Side-chain edits in a minibinder against a transglycosylase SLT domain-containing protein

The target is a transglycosylase SLT domain-containing protein.

Target sequence: MKRFLFLLLILSHSAFANCWNKAAHYYHIDPFLLYAIANVESGMNPYAIGINHDGTRDVGLMQINSSHFPELERKGINENRLMTEPCTSIMVGASILSGMIKVYGYNWEAVGAYNAGLKKENYPKRMVYAHKVWKKYQQLKLAARDKTNW

Starting binder sequence: MTPEEQSDALGKALGYDFQADLEFYKGFLKLIVKSPEEREKLAKAFIELKLEELKAKYAEYLRKKQ

The two are predicted to dock like this:
Amino acid sequence: MKRFLFLLLILSHSAFANCWNKAAHYYHIDPFLLYAIANVESGMNPYAIGINHDGTRDVGLMQINSSHFPELERKGINENRLMTEPCTSIMVGASILSGMIKVYGYNWEAVGAYNAGLKKENYPKRMVYAHKVWKKYQQLKLAARDKTNW
Amino acid sequence: MTPEEQSDALGKALGYDFQADLEFYKGFLKLIVKSPEEREKLAKAFIELKLEELKAKYAEYLRKKQ
């Protein structure tokens, strides 16, 4: 009974932590990179909503743009799920980044494209965004090492 | 005044250390962009993008003071 309950608690924590690792494993992306993007996009707020000048919205933990919603709806993923299911937001965000990686390769320009898209003229904006994510990524890596080296 | 000098001045007025941010960005570019010419182009683009951002923020700051 006590060991069985302890295993249930471990599985619960592993399932929550596993959202990042699961998406990262499935798409072959560093989980710290996905976590850094969430920090830059929403400050880790699953209820974040951004309004863009073109009338589109960015929704949830990974700030999924509403231009993706017709495709997501066909998969049974609506806007409410993107906000109330952080694991769904993470998986969708990783899928979008994976698409950018197919275009640019596994590099920081692909990360920039997550925000600034694929237009040729947006290359400088891609690299500026990539720098924001890179800074957060480095901070997260350093913080993890400091805890293990303390 | 060059765009870099304008960005620095506006940054100071707004409490933003533009030169530190530019130096961090140049360091990042050295790690991932091999071409010195491309790095220079991206650094110039950063200065221009930040200048536009800072001009907008400074205009808003002035409106609040009225």

Every structure and every effect on binding described here is computed rather than measured in an experiment.

Design 1. L49R versus the baseline, initially the starting binder: a large predicted advantage to the baseline. L49, on the binder's third helix, rests against target P124 and K125. With arginine, the binder cannot be placed reliably. A likely reason is that a positive charge beside K125 replaces a nonpolar contact.

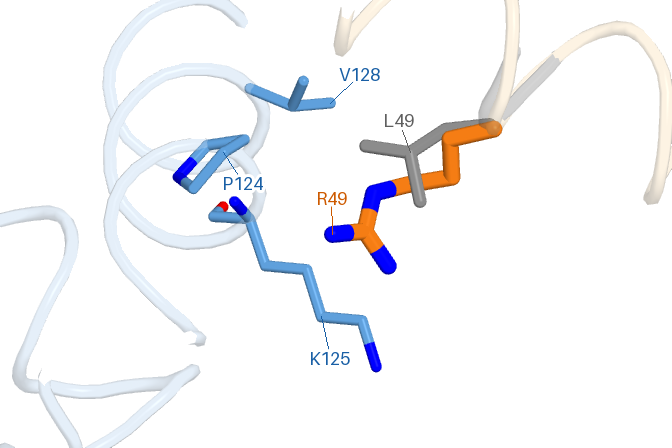
L49R overlaid on the baseline pose, with the old side chain gray, the new one orange, and target P124, K125 and V128 blue. In every panel, a dashed line is a polar contact in that particular model; a bond that most other predictions lack is treated as absent in the text.

Design 2. Variant F28Y is predicted to be a severely compromised binder. F28, on the binder's second helix, sits among target W108, A130, H131 and W134. Tyrosine adds only a hydroxyl, yet leaves the binding mode uncertain. This largely aromatic pocket may have neither room nor a hydrogen-bond partner for that group.

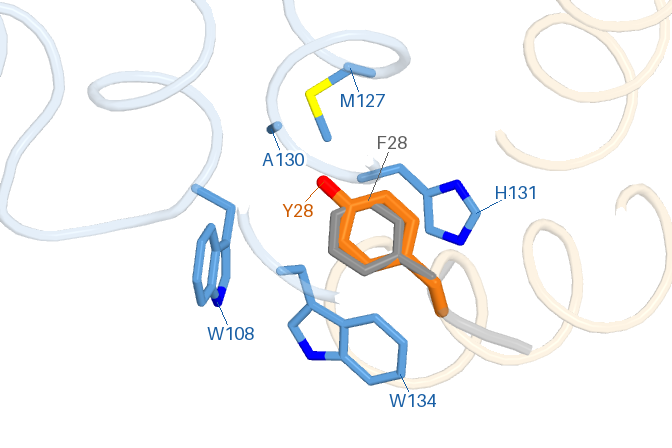
F28Y with target W108, M127, A130, H131 and W134.

Design 3. Relative to the baseline, F28N makes the predicted interaction much weaker. The ring that meets target W108 and W134 gives way to a small polar amide, and no dependable complex emerges. Asparagine probably underfills the pocket and is costly to remove from water.

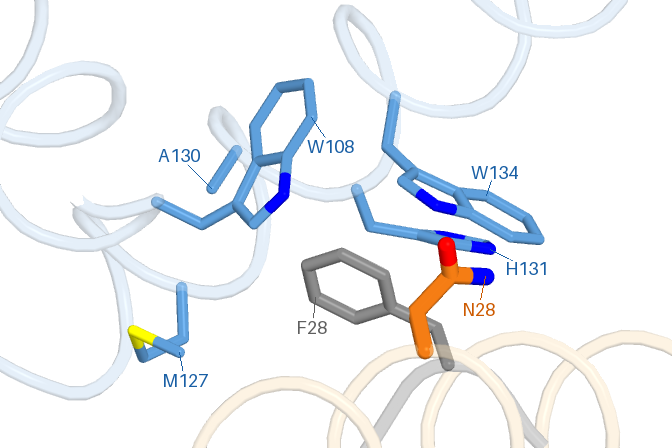
F28N overlaid on the baseline pose, with target W108, M127, A130, H131 and W134.

Design 4. L42K against the baseline: predicted binding strongly favors the baseline. Binder L42, on the third helix, covers target Y123, P124 and M127. The lysine variant has no well-defined placement, plausibly because this nonpolar patch offers nothing to offset a buried charge.

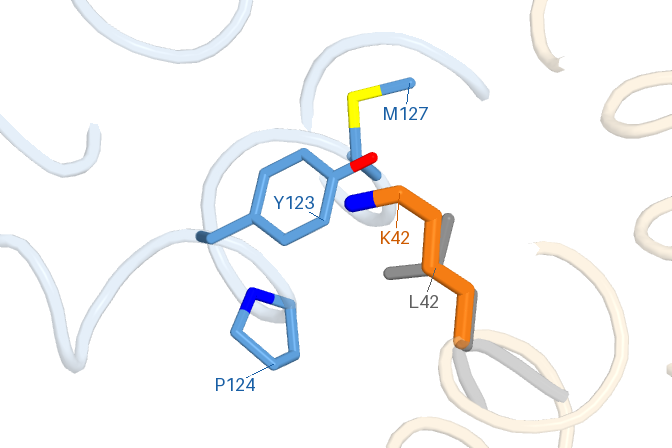
L42K overlaid on the baseline pose, with target Y123, P124 and M127.

Design 5. Variant D21Y is modelled as a far poorer binder. D21, on the binder's second helix, forms a salt bridge with target K135. Neutral, bulky tyrosine cannot supply that charge pairing, and the arrangement of the two proteins becomes uncertain. The bridge may help hold the helix in register.

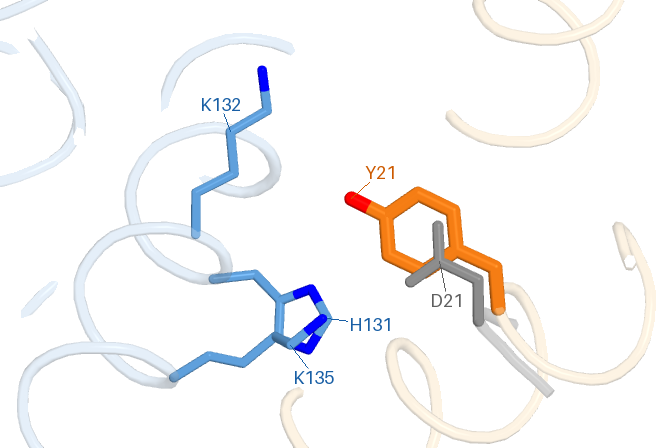
D21Y with target H131, K132 and K135.

Design 6. Compared with the baseline, L42Y greatly weakens the computed interaction. Leucine's fit against target Y123, P124 and M127 is replaced by no trustworthy arrangement. Tyrosine has ample nonpolar surface, so its larger, flatter shape or its hydroxyl is the likely difficulty.

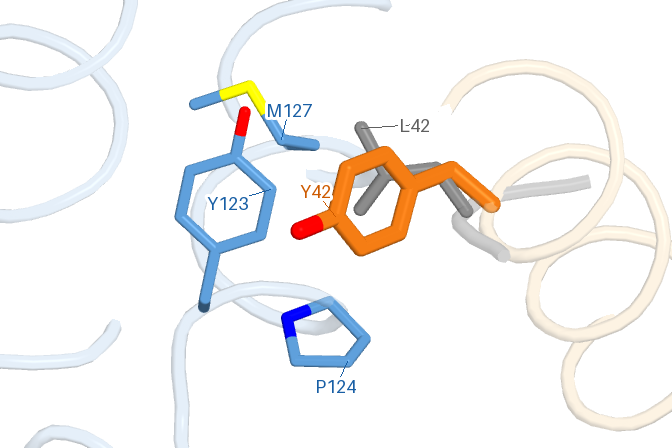
L42Y with target Y123, P124 and M127.

Design 7. Y25F versus the baseline: the predicted advantage goes to the baseline. Binder Y25, on the second helix, lies against target V128 and H131. Phenylalanine keeps both contacts and shows a hydrogen bond from its backbone to H131. The tyrosine hydroxyl appears useful, although these contacts do not explain why.

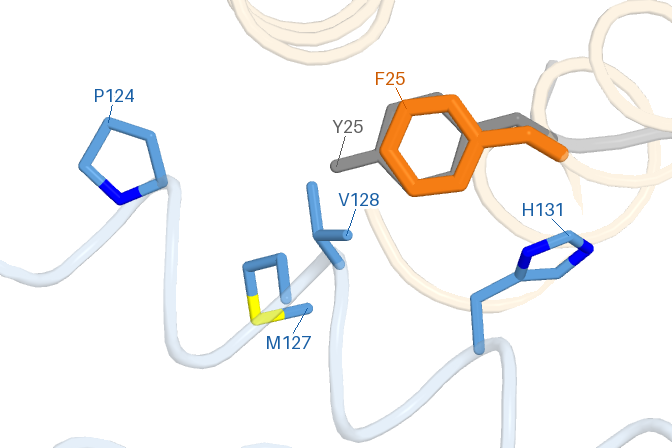
Y25F with target P124, M127, V128 and H131.

Design 8. Variant Y25R is expected to be a much weaker binder. The ring lying on target V128 and H131 becomes a flexible, charged chain, and the binder's position is left unresolved. Arginine probably reproduces the ring's packing poorly, and the lysines on this target helix may also repel it.

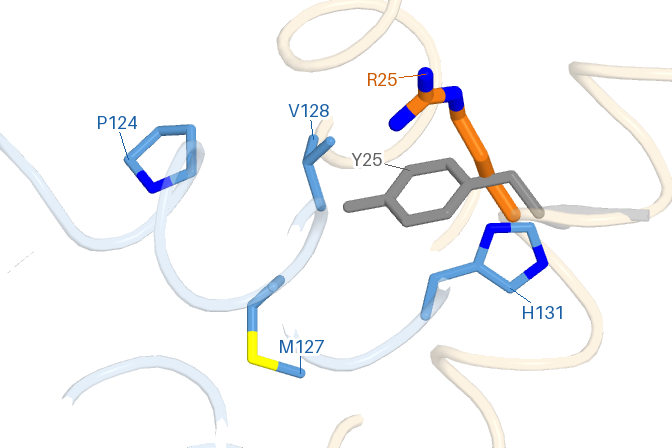
Y25R overlaid on the baseline pose, with target P124, M127, V128 and H131.

Design 9. Relative to the baseline, L42Q makes the modelled interaction far weaker. Glutamine yields no credible fit on target Y123, P124 and M127, where leucine sits. Charged, aromatic and neutral polar replacements have now all fared badly, suggesting that this patch selects for both leucine's shape and its nonpolar character.

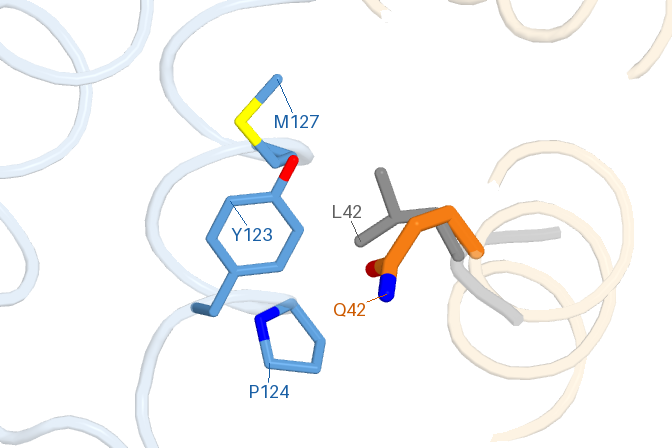
L42Q with target Y123, P124 and M127.

Design 10. L49I against the baseline: predicted binding favors the variant. Isoleucine retains leucine's contacts with target P124 and K125, while binder Y25 gains a contact with target M127. Unlike arginine, isoleucine keeps the site nonpolar, and branching nearer the backbone may let the helices settle differently on the target. L49I joins the baseline.

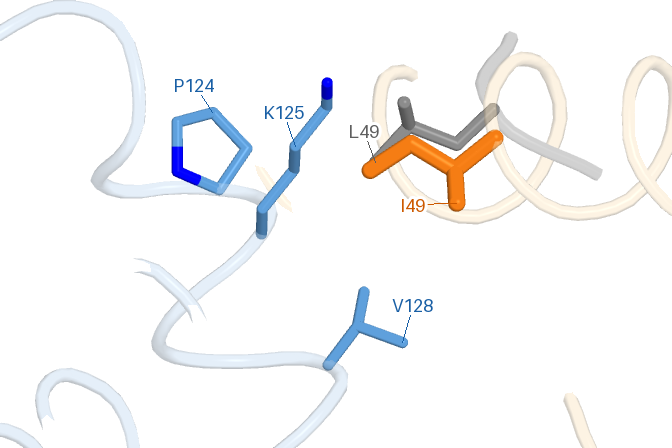
L49I with target P124, K125 and V128.

Design 11. Variant F28M is predicted to bind far less well than the new baseline. Phenylalanine's packing among target W108, A130, H131 and W134 gives way to an uncertain complex. Methionine is nonpolar but flexible, so hydrophobicity alone seems insufficient. Together with F28Y and F28N, this suggests a pocket suited to a flat ring with no polar group.

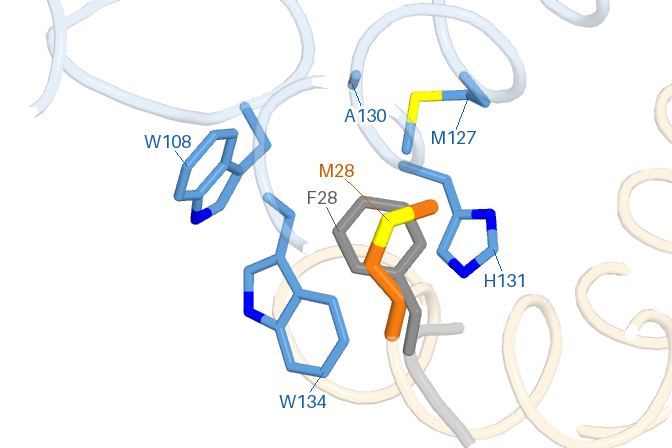
F28M overlaid on the baseline pose, with target W108, M127, A130, H131 and W134.

Design 12. Compared with the baseline, Y25H sharply weakens the predicted interaction. Binder Y25 now contacts target M127, V128 and H131, and its backbone hydrogen-bonds to H131. With histidine, no reliable binding geometry is found. Since phenylalanine costs less than either histidine or arginine, a large, mostly nonpolar ring seems to matter here.

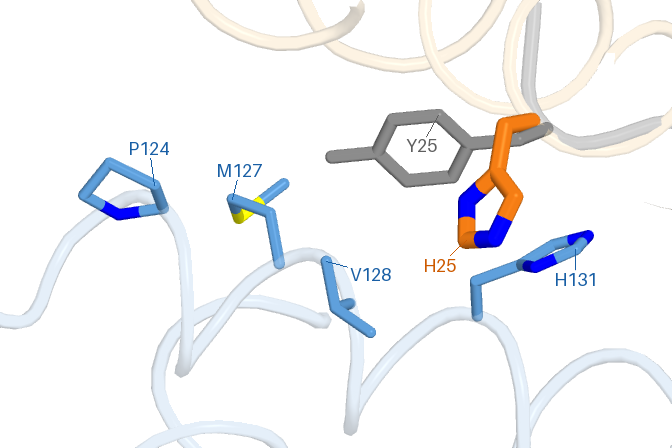
Y25H overlaid on the baseline pose, with target P124, M127, V128 and H131.

Design 13. L31Q versus the baseline: a large predicted advantage to the variant. L31, on the binder's second helix, leans against target W134, whereas glutamine only grazes it. No new contact accounts for the gain. One possibility is that leucine crowds W134, which also lines the pocket for binder F28. L31Q is carried forward alongside L49I.

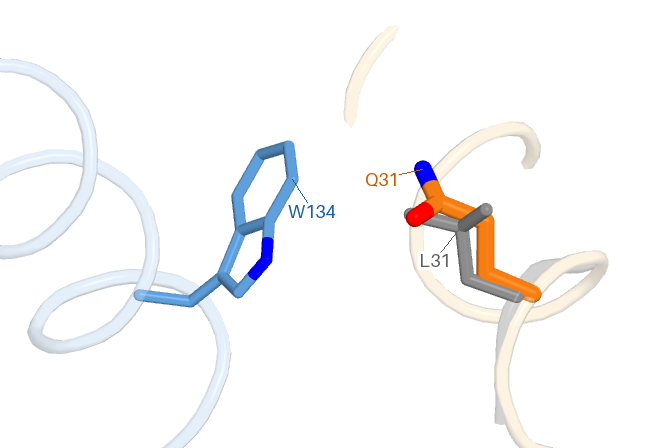
L31Q with target W134.

Design 14. Variant F24S is modelled as an improved binder. F24, on the binder's second helix, lies against target K135, while serine instead hydrogen-bonds to target H131. A small polar group may suit this spot better than a bulky ring beside the lysine that pairs with binder D21. F24S enters the baseline.

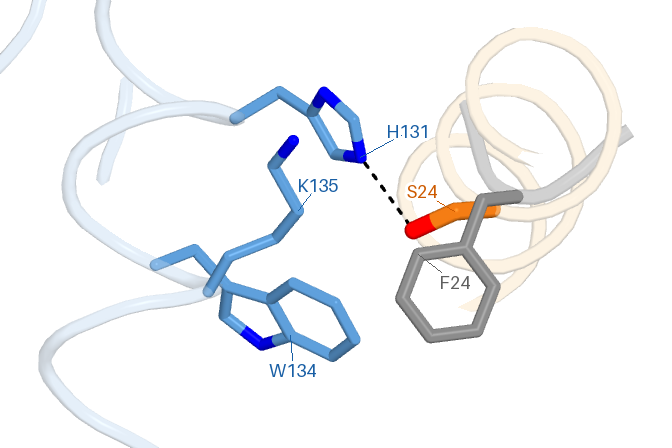
F24S with target H131, W134 and K135.

Design 15. Relative to the baseline, S24P makes the computed interaction weaker. Proline loses serine's hydrogen bond and scarcely reaches target H131. The binder also loses the D21 salt bridge to target K135, the Y25 backbone bond to H131, and F46's contact with target V128. In exchange, binder E53 pairs with target K132, and binder E60 and R63 hydrogen-bond to the backbone of target I51. Proline lacks the amide hydrogen that a helix uses, so it probably distorts the second helix and shifts the binder in a way the new contacts do not repay. Serine stays.

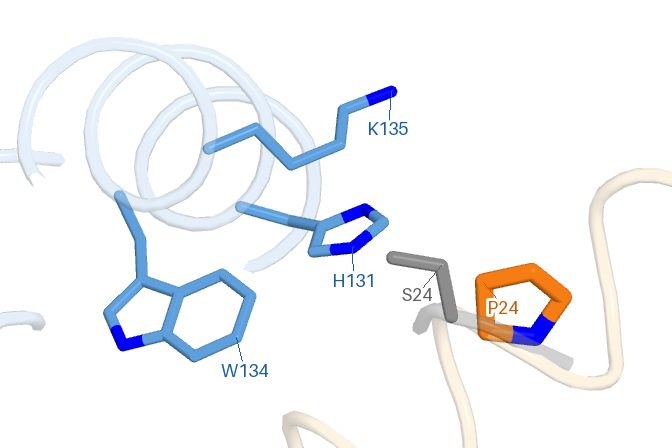
S24P with target H131, W134 and K135.

Design 16. Q31F against the baseline: roughly a tie in predicted binding. Glutamine only brushes target W134, and phenylalanine makes no lasting contact with the target. The earlier gain at this position therefore seems to come more from removing leucine than from adding polarity. Glutamine is retained.

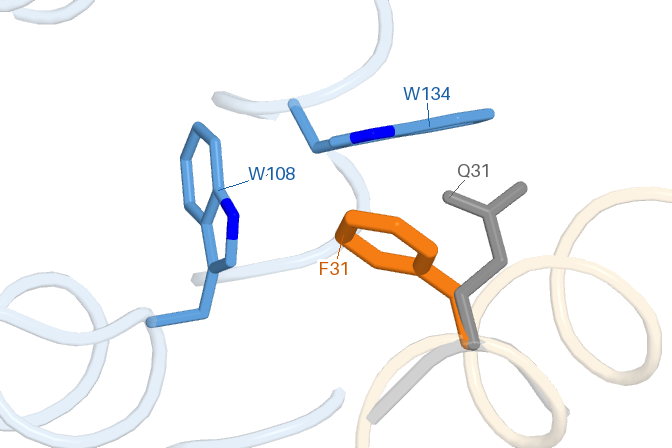
Q31F with target W108 and W134.

The best design overall is design 14, which combines F24S, L31Q and L49I. It has a confidently modelled interface and is predicted to bind far better than the starting binder.

Final binder sequence: MTPEEQSDALGKALGYDFQADLESYKGFLKQIVKSPEEREKLAKAFIEIKLEELKAKYAEYLRKKQ

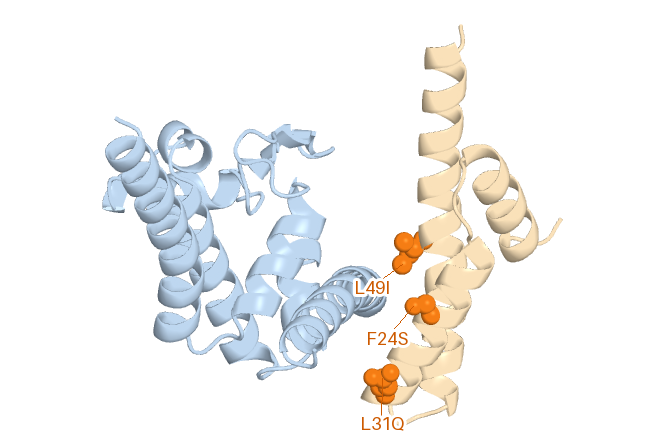
The whole final complex, with the target pale blue, the binder pale orange, and the side chains from F24S, L31Q and L49I as orange spheres.

Against this target, the predictions favor two binder helices covering W108 and the helical stretch from Y123 to K135. On the binder's second helix, they favor phenylalanine at 28 for the pocket formed by target W108, A130, H131 and W134, and tyrosine at 25 over target M127, V128 and H131. Beside these rings, they favor aspartate at 21 to pair with target K135 and a small hydrogen-bonding serine at 24 for target H131. Position 31 appears to need little target contact, with glutamine and phenylalanine about equal.

On the binder's third helix, the predictions favor branched nonpolar side chains: leucine at 42 against target Y123, P124 and M127, and isoleucine at 49 against target P124, K125 and V128. Binder I32, E38, A45 and F46 also contact the target, and binder K50 lies near the like-charged target K132, but preferences at these positions are untested.

The predictions argue against positive charge at binder positions 25, 42 and 49, tyrosine at 21, glutamine or tyrosine at 42, proline or phenylalanine at 24, and leucine at 31. At 25 and 28 they favor keeping the exact ring, since even exchanging tyrosine and phenylalanine lowers predicted binding.